Biochemist: How does the starting antibody Fv sit on its target, a helix-turn-helix domain-containing protein from Lactobacillales?

Target: MESLQVQLPNDLREATKTMIGDALSEAIKDVQNKNSFPPYLNKGEASAYCGVSRGVFNAWLKKYDIPTIQIDGVSRFRRKALDEFMQQHEK

Starting design: VH: EVKLLESGGGLVQPGGSQKLSCAASGFEFPFFTMSWVRQAPGKGLEWIGEIDTFSYTINYTPSLKDKFIISRDNAKNTLYLQMSKVRSEDTALYYCARQLRKRLEYWGQGTTLTVSS VL: DIVMTQAAFSNPVTLGTSASISCRSSKSLDALNGDTYLYWYLQKPGQSPQLLIYQATDRFSGVPDRFSSSGSGTDFTLRISRVEAEDVGVYYCAQHLDLPMTFGGGTKLEIK

This is the structural model for those sequences.
Amino acid sequence: MESLQVQLPNDLREATKTMIGDALSEAIKDVQNKNSFPPYLNKGEASAYCGVSRGVFNAWLKKYDIPTIQIDGVSRFRRKALDEFMQQHEK
Amino acid sequence: EVKLLESGGGLVQPGGSQKLSCAASGFEFPFFTMSWVRQAPGKGLEWIGEIDTFSYTINYTPSLKDKFIISRDNAKNTLYLQMSKVRSEDTALYYCARQLRKRLEYWGQGTTLTVSS
Amino acid sequence: DIVMTQAAFSNPVTLGTSASISCRSSKSLDALNGDTYLYWYLQKPGQSPQLLIYQATDRFSGVPDRFSSSGSGTDFTLRISRVEAEDVGVYYCAQHLDLPMTFGGGTKLEIK
Repeated sequence: MESLQVQLPNDLREATKTMIGDALSEAIKDVQNKNSFPPYLNKGEASAYCGVSRGVFNAWLKKYDIPTIQIDGVSRFRRKALDEFMQQHEK
Repeated sequence: EVKLLESGGGLVQPGGSQKLSCAASGFEFPFFTMSWVRQAPGKGLEWIGEIDTFSYTINYTPSLKDKFIISRDNAKNTLYLQMSKVRSEDTALYYCARQLRKRLEYWGQGTTLTVSS
Repeated sequence: DIVMTQAAFSNPVTLGTSASISCRSSKSLDALNGDTYLYWYLQKPGQSPQLLIYQATDRFSGVPDRFSSSGSGTDFTLRISRVEAEDVGVYYCAQHLDLPMTFGGGTKLEIK
């Protein structure tokens, strides 16, 4: 079985390198953005993660039973629970 | 209006299995922790367990942990209690309740499970 | 498990007077966040339980202001001013600080 050999022109090689570089840059940014919030958030981080003021987030906590982790008087919110909470309100 | 309606009770033989249901309406069911509480005839209230909004955490009274399974279907607004290996001591009125911040705010009317001796 | 202790019966009261129902826990119900995880429920004859008091002192929506609750730590008291016939039933205290949630044995309010 003979293999087909195709030689890429310099312009196509440079375009391919640029596309790979752009894709890598986007992937790095996505990882950095994903890691900007820890997996367990305090109330201020949780409100910022959801894109709302603390006052709005407090109103949500009064109305809904958003899962809360309590350790020695410290409250934390599982990031995945906030994602699920937001997802369930999508229309 | 918040409504909770338990069903699935009745007469069961010792060693048998039963699944209770709690149909919810009048509120956004997925966003509340749900609880099961039972009351044996002439006795007080006994907490069975709870399941949080998205089923990340399910907690039980330890002595019931191996016999009872709590689950929920948020698409159907329904809470479940699966019971196995039932005994006469499990004869009781079974309530579901909507929980908000550790308080059991609204209760259903209950469904009676009777385990024949 | 946290044990919740109540007398099975209150002292009988005359309609229109005050009643008190006591509850004791085997462990402090005060949490580091400043909340107290003590709750009161009423079960009227032939009915499901209903929430009266949460966080030791707060009345649930629709509960008349003649119901009040005080206490902290391990000792709690529910007071009913101007007792009415509709207040007859069994009053349960409960804790939800630690799992499992536990109820007291219930105190039956009696009218003379």

Structural biologist: It has no reliably predicted position. Every complex here is a model, and every binding outcome is computed rather than measured. Numbering runs sequentially along each chain.

Biochemist: What does heavy Pro30→Ala/Phe31→Leu/Thr53→Ala/Arg101→Gln do?

Structural biologist: The old residues have no assignable contacts. Computed binding goes down, so the starting design remains our template, the best so far. The variant cannot be placed either, leaving the cause unclear.

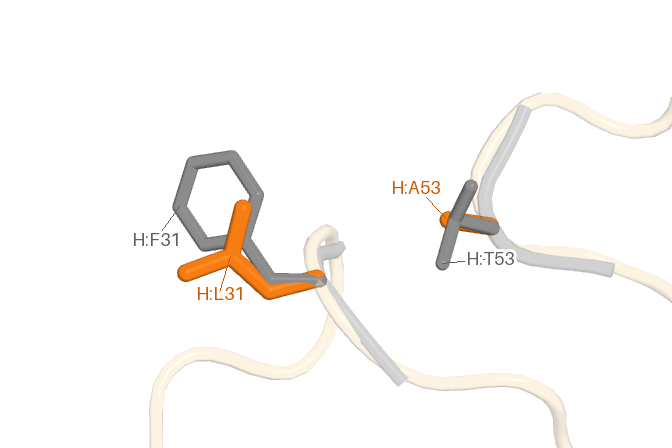
Heavy Phe31→Leu/Thr53→Ala, with old side chains gray and new ones orange; target residues, blue elsewhere, are too distant to draw. Only one of the repeated predictions is pictured each time, with dashes for its possible hydrogen bonds; the text follows the consensus of the predictions, so the two can differ.

Biochemist: And heavy Thr53→Pro/Gln99→Gly with light Asn33→Asp?

Structural biologist: Again the old contacts are unknown. Predicted affinity increases, and this becomes the template. A defined pose appears: heavy Pro53 rests against target Asp65 and Pro67, heavy Gly99 grazes target Asp65, and light Asp33 has no consistent partner. Proline may add packing while glycine makes room, but neither is tested alone.

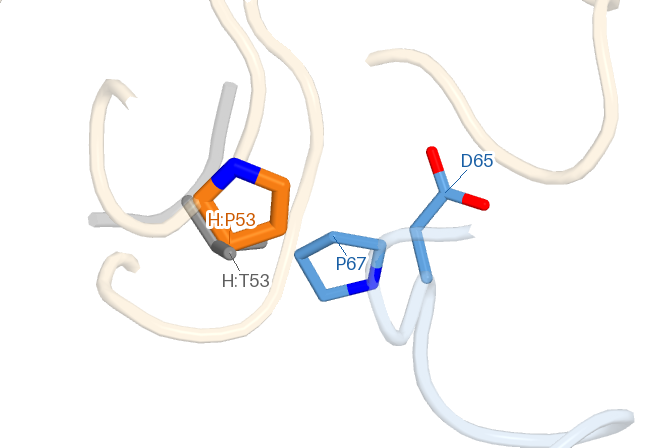
Heavy Thr53→Pro beside target Asp65 and Pro67.

Biochemist: What about heavy Asp52→Tyr/Phe54→Trp/Thr57→Ala, in CDR-H2?

Structural biologist: Heavy Asp52 meets target Pro67, heavy Phe54 covers target Pro67, Ala81, Glu84 and Phe85, and heavy Thr57 brushes target Arg78. The variant underperforms badly in silico. Its placement becomes uncertain, perhaps because the larger rings crowd this patch.

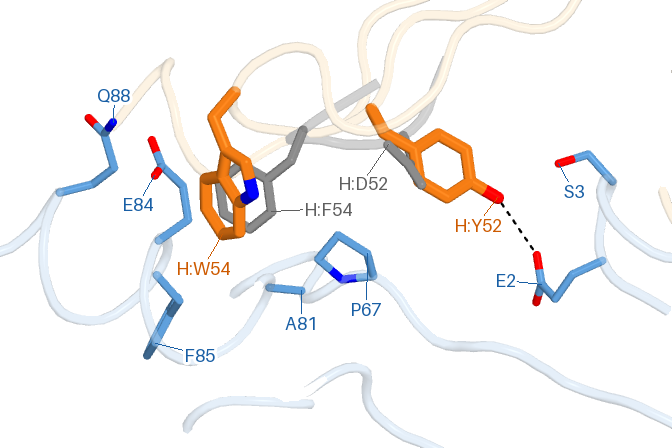
Heavy Asp52→Tyr/Phe54→Trp with target Pro67, Ala81, Glu84 and Phe85.

Biochemist: How about heavy Thr33→Ser/Pro53→Ala/Arg101→Gln with light Asp58→Glu?

Structural biologist: Target Asp65 hydrogen-bonds to heavy Thr33 and the backbone of heavy Arg101, which also bonds to target Leu61's backbone. Heavy Pro53 touches target Asp65 and Pro67; light Asp58 has no regular partner. Computed binding goes up sharply, giving a new template. The hydrogen bonds survive, and heavy Ala53 keeps target Pro67. Heavy Tyr56 gains packing on that proline and light Tyr37 bonds to target Gln70, though heavy Phe32 leaves target Tyr64. Smaller side chains may let the loops settle better.

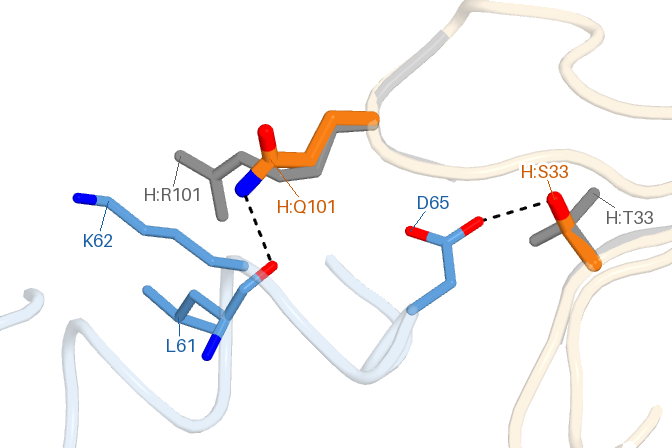
Heavy Thr33→Ser/Arg101→Gln with target Leu61, Lys62 and Asp65.

Biochemist: What happens with heavy Phe32→Tyr/Ser33→Asn/Tyr56→Asp?

Structural biologist: Heavy Phe32 leans on target Lys63, and heavy Ser33 bonds to target Asp65. Heavy Tyr56 spans target Pro67, Arg78, Lys80 and Ala81, bonding to the lysine's backbone. Predicted affinity decreases steeply. No dependable pose remains, plausibly because a short carboxylate cannot replace tyrosine's broad ring.

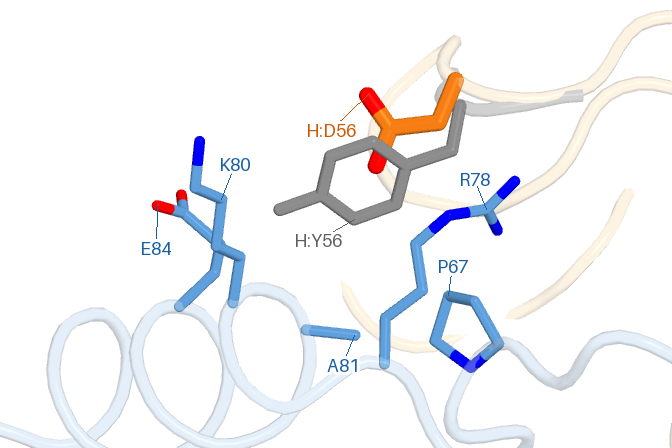
Heavy Tyr56→Asp with target Pro67, Arg78, Lys80 and Ala81.

Biochemist: And heavy Phe32→Asn/Ser33→Ala/Thr57→Pro with light Leu32→Arg?

Structural biologist: In order, the old residues meet target Lys63, Asp65, Arg78 (faintly) and Val74. The set is predicted to be strongly deleterious. The pose is unresolved; losing serine's hydroxyl and hydrophobic packing could both contribute.

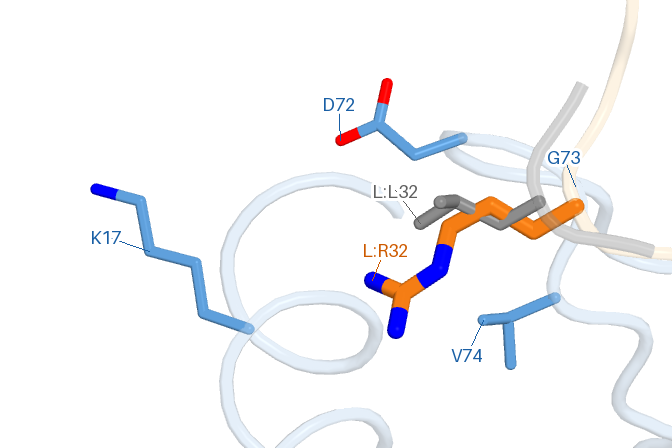
Light Leu32→Arg with target Asp72, Gly73 and Val74.

Biochemist: What of heavy Phe54→Leu/Asn59→Arg/Gly99→Pro with light Leu99→Pro?

Structural biologist: Heavy Phe54 lies between target Pro67 and Phe85, heavy Gly99 skims target Asp65, and the others make no lasting contact. Computed binding goes far down. The Fv cannot be placed reliably. Leucine may underfill the ring's site, and prolines may distort both CDR3 loops.

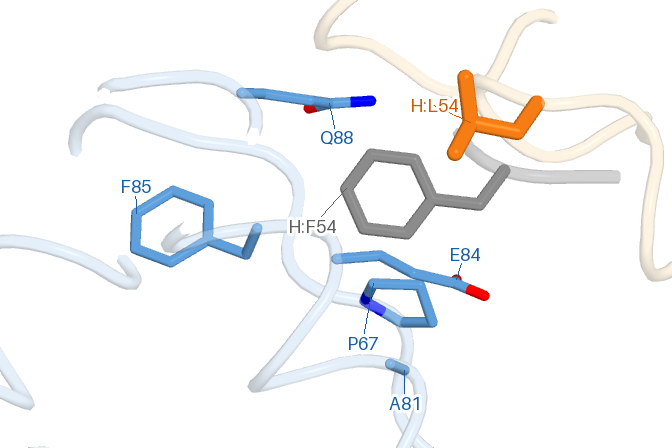
Heavy Phe54→Leu with target Pro67, Ala81, Glu84 and Phe85.

Biochemist: How does heavy Asp52→Arg/Phe54→Tyr/Leu100→Ala with light Asp98→Phe fare?

Structural biologist: Heavy Asp52 and Phe54 share target Pro67, heavy Leu100 presses against target Tyr64 and Asp65, and light Asp98 lies near the like-charged target Asp72. It underperforms greatly in silico, without a clear pose. Added bulk in CDR-H2 and lost leucine packing may outweigh any relief of repulsion.

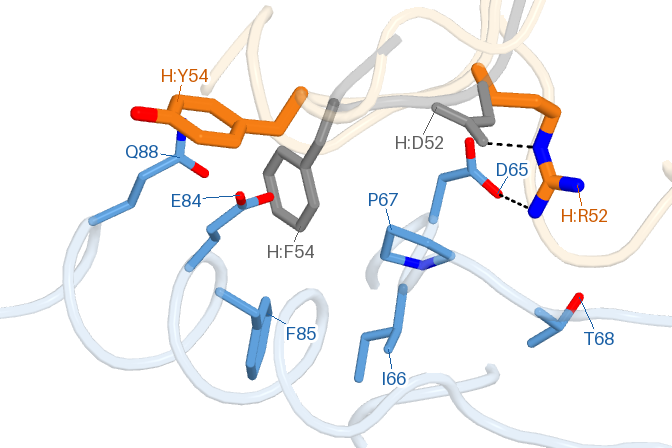
Heavy Asp52→Arg/Phe54→Tyr with target Asp65, Pro67, Glu84 and Phe85.

Biochemist: And heavy Glu28→Asp/Asn59→Gly with light Ala31→Gly/Asp98→Thr?

Structural biologist: Heavy Glu28 hydrogen-bonds to target Tyr64, heavy Asn59 lacks a partner, light Ala31 grazes target Gly73, and light Asp98 neighbors target Asp72. Predicted affinity increases, making this the template. Heavy Asp28 only brushes target Tyr64, while heavy Gly59 and light Thr98 hold no contact. Light Gly31 skims target Asp72 and Gly73, light Leu32 gains a backbone-to-backbone hydrogen bond with target Asp72, and light Tyr37 settles against target Gly73. Removing a repelling charge and a methyl group may let this target loop approach.

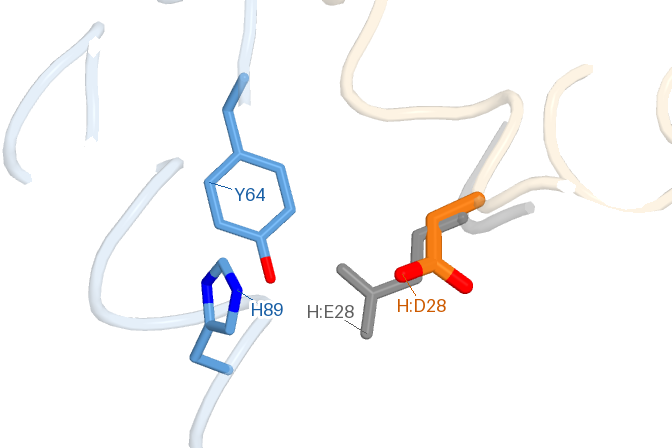
Heavy Glu28→Asp with target Tyr64 and His89.

Biochemist: What about heavy Phe31→Leu/Ala53→Ser/Thr57→Glu with light Thr57→Ser?

Structural biologist: Heavy Phe31 nestles among target Tyr64, Phe85, Gln88 and His89, pairing backbones with target Asp65. Heavy Ala53 touches target Pro67, heavy Thr57 now hydrogen-bonds to target Arg78, and light Thr57 is unengaged. Computed binding goes down markedly. Yet leucine keeps the same partners, heavy Ser53 bonds to target Asp65's backbone, and heavy Glu57 forms a salt bridge with target Arg78. The cost may lie nearby: heavy Phe54 leaves target Ala81, and heavy Tyr56 loses target Pro67 and its bond to target Lys80.

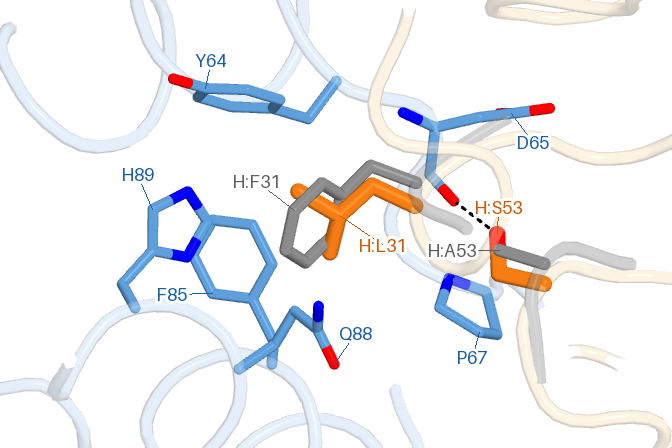
Heavy Phe31→Leu/Ala53→Ser with target Tyr64, Asp65, Pro67 and Phe85.

Biochemist: And heavy Ser33→Thr/Thr57→Glu/Gly99→Thr with light Glu58→Asn?

Structural biologist: Heavy Ser33 and Gly99 adjoin target Asp65, heavy Thr57 bonds to target Arg78, and light Glu58 lacks a partner. This is predicted to be highly deleterious. The target Asp65 contacts persist and the salt bridge forms, but heavy Phe54 trades target Ala81 for Gln88, and light Tyr37 loses target Gly73. Branched threonines may nudge the Fv out of register.

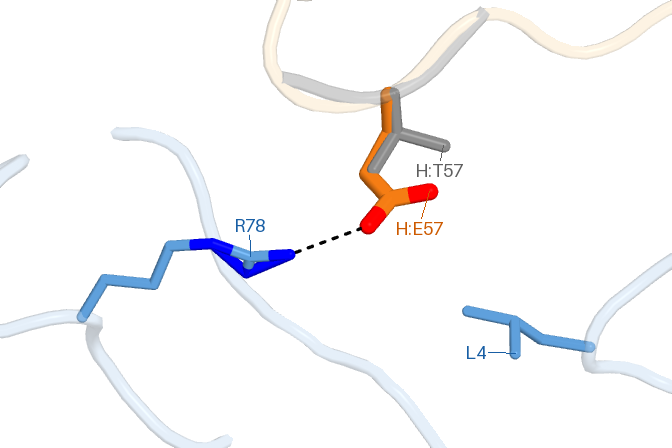
Heavy Thr57→Glu with target Leu4 and Arg78.

Biochemist: What does heavy Phe31→Leu/Phe32→Tyr/Leu100→Gln do?

Structural biologist: These hydrophobic residues line target Lys63 through Asp65. Predicted affinity decreases greatly. Heavy Leu31 retains its neighbors, heavy Tyr32 bonds to target Lys63's backbone, and heavy Gln100 bonds to the backbone of target Leu61, Lys62, Tyr64 and Asp65. Those bonds may not repay the cost of stripping water from polar groups, and heavy Tyr56 again slips off target Pro67.

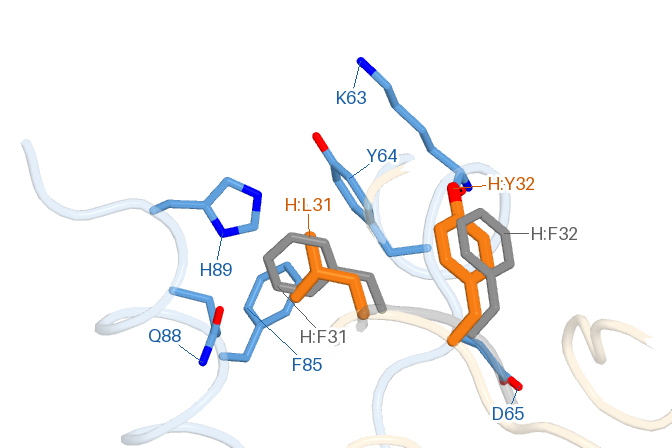
Heavy Phe31→Leu/Phe32→Tyr with target Lys63, Tyr64, Asp65 and Phe85.

Biochemist: How about heavy Phe31→Tyr/Gln101→Asn/Lys102→Asn with light Gly31→Asn?

Structural biologist: Heavy Phe31 sits by target Tyr64 and Phe85, heavy Gln101 bonds to target Leu61 and Asp65, heavy Lys102 lies along target Gln70, and light Gly31 skims target Asp72 and Gly73. The variant underperforms severely in silico. Its pose is uncertain; the hydroxyl may fit poorly, and asparagines in CDR-H3 may lack reach.

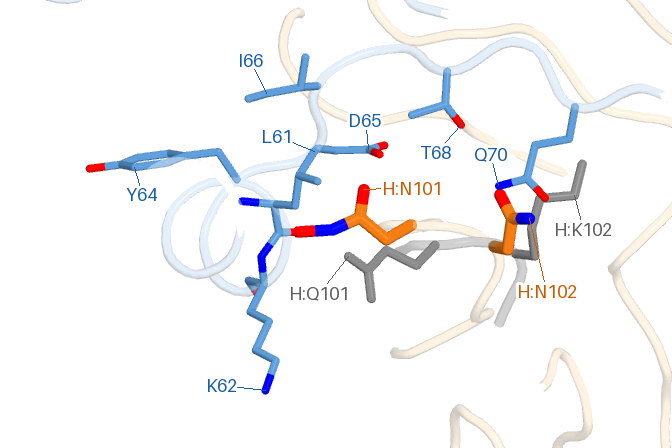
Heavy Gln101→Asn/Lys102→Asn with target Leu61, Asp65 and Gln70.

Biochemist: And heavy Phe54→Tyr/Gly99→Ser/Leu100→Tyr with light Tyr37→Ile?

Structural biologist: Heavy Phe54 covers the target Pro67 patch, heavy Gly99 and Leu100 border target Asp65, and light Tyr37 covers target Gln70 and Gly73. Computed binding goes down steeply. With no trustworthy pose, crowding by the enlarged heavy-chain residues is only a guess.

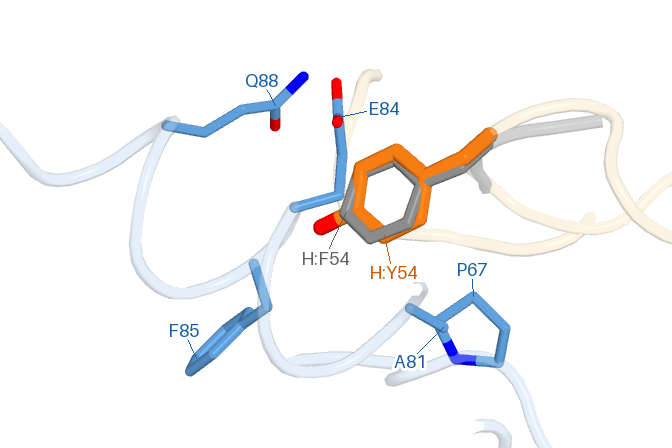
Heavy Phe54→Tyr with target Pro67, Ala81, Glu84 and Phe85.

Biochemist: What of heavy Ser33→Thr with light Asp33→Asn/Tyr37→Gly?

Structural biologist: Heavy Ser33 bonds to target Asp65, and both light residues now rest on target Gly73, the tyrosine also on target Gln70. Predicted affinity decreases sharply. Threonine keeps the bond, but both light positions disengage and light Leu32 loses its backbone bond to target Asp72. The tyrosine ring probably supports this edge of the interface.

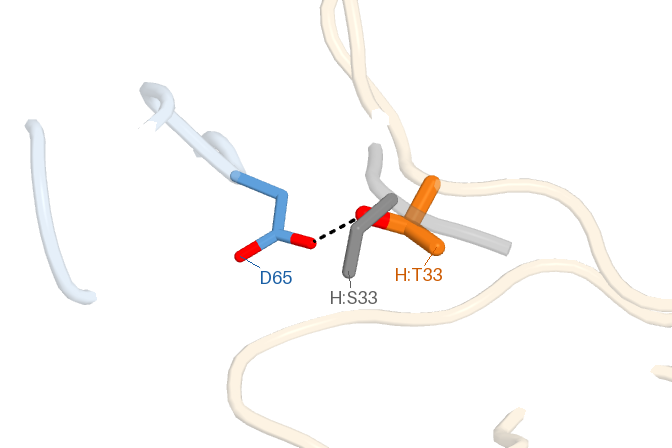
Heavy Ser33→Thr beside target Asp65.

Biochemist: What about heavy Asp28→Trp/Phe32→Asp/Asp52→Val with light Gly31→Leu?

Structural biologist: The heavy residues meet target Tyr64 (lightly), Lys63 and Pro67, respectively; light Gly31 grazes target Asp72 and Gly73. The combination is predicted to be very deleterious. No settled pose emerges, possibly reflecting added bulk and the loss of heavy Phe32's ring.

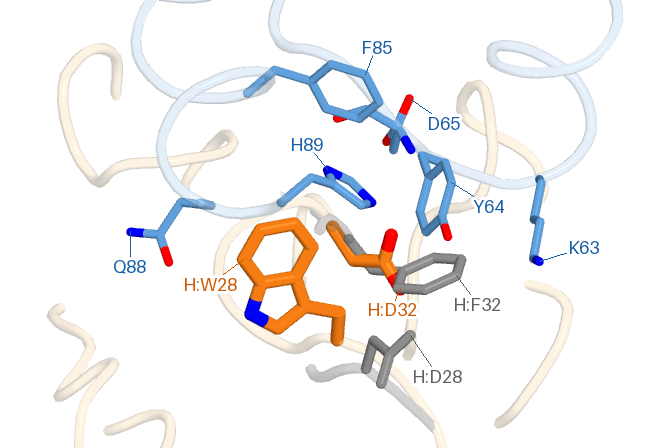
Heavy Asp28→Trp/Phe32→Asp with target Lys63, Tyr64 and His89.

Biochemist: And heavy Asp28→Tyr/Asp52→Lys/Leu100→Tyr?

Structural biologist: Heavy Asp28 brushes target Tyr64, heavy Asp52 meets target Pro67, and heavy Leu100 contacts target Tyr64 and Asp65. Computed binding goes far down, and placement is unreliable. Every swap enlarges a side chain and one reverses a charge, so either factor could matter.

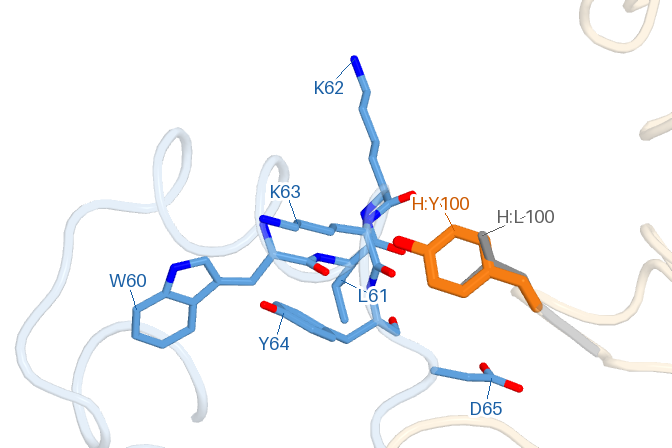
Heavy Leu100→Tyr with target Trp60 through Asp65.

Biochemist: How does heavy Phe31→Leu/Gly99→Thr with light Gly31→Ser/Thr98→Ser fare?

Structural biologist: Heavy Phe31 occupies its aromatic niche, heavy Gly99 skims target Asp65, light Gly31 skims target Asp72 and Gly73, and light Thr98 is unengaged. It underperforms by a wide margin in silico. The swapped heavy residues keep their partners, but light Ser31 loses touch, and the bonds from light Leu32 to target Asp72 and heavy Tyr56 to target Lys80 disappear. The glycines may permit a closer fit.

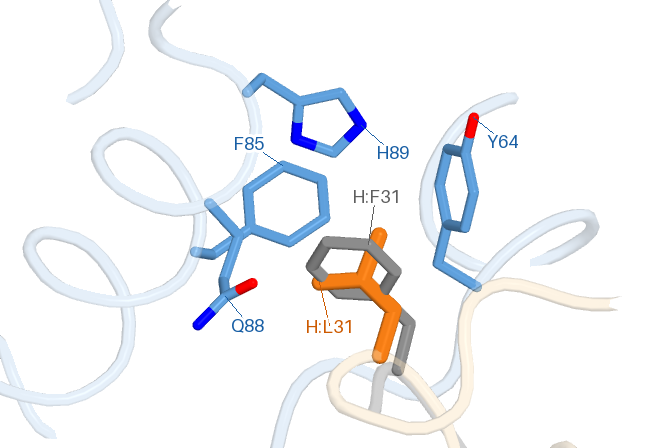
Heavy Phe31→Leu with target Tyr64, Phe85, Gln88 and His89.

Biochemist: Which design comes out best?

Structural biologist: The template carrying heavy Glu28→Asp/Thr33→Ser/Thr53→Ala/Asn59→Gly/Gln99→Gly/Arg101→Gln and light Ala31→Gly/Asn33→Asp/Asp58→Glu/Asp98→Thr. It far outperforms the start in silico, with a confidently modeled interface.

Final design: VH: EVKLLESGGGLVQPGGSQKLSCAASGFDFPFFSMSWVRQAPGKGLEWIGEIDAFSYTIGYTPSLKDKFIISRDNAKNTLYLQMSKVRSEDTALYYCARGLQKRLEYWGQGTTLTVSS VL: DIVMTQAAFSNPVTLGTSASISCRSSKSLDGLDGDTYLYWYLQKPGQSPQLLIYQATERFSGVPDRFSSSGSGTDFTLRISRVEAEDVGVYYCAQHLTLPMTFGGGTKLEIK

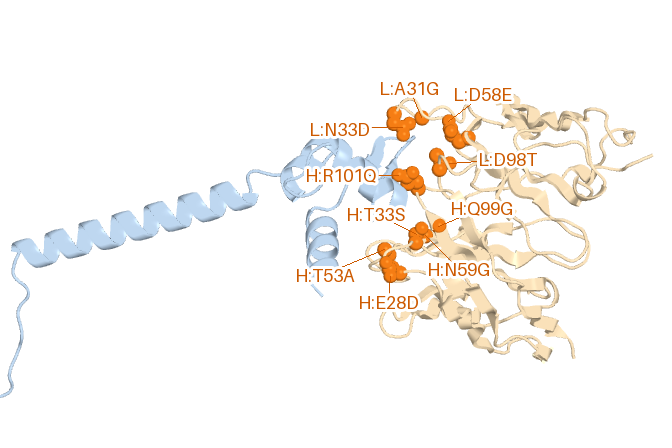
The final complex, target pale blue and binder pale orange, with side chains that differ from the start as orange spheres.

Biochemist: So what does this target want from a binder?

Structural biologist: The swaps come in groups, so individual preferences are inferences. The predictions favor an aromatic core: heavy Phe31 against target Tyr64 and Phe85, and heavy Phe54 and Tyr56 between target Pro67 and the neighboring helix. Around target Asp65 they favor hydrogen bonds from heavy Ser33 and Gln101, hydrophobic heavy Leu100, and small heavy Ala53 and Gly99. Along target Gln70 to Val74, they favor packing by light Leu32 and Tyr37, glycine at light 31 and an uncharged residue at light 98.

They disfavor replacing the core rings, enlarging heavy Asp52 or crowding the small positions. Extra hydrogen bonds and salt bridges do not rescue predicted affinity in the variants where the existing packing slips.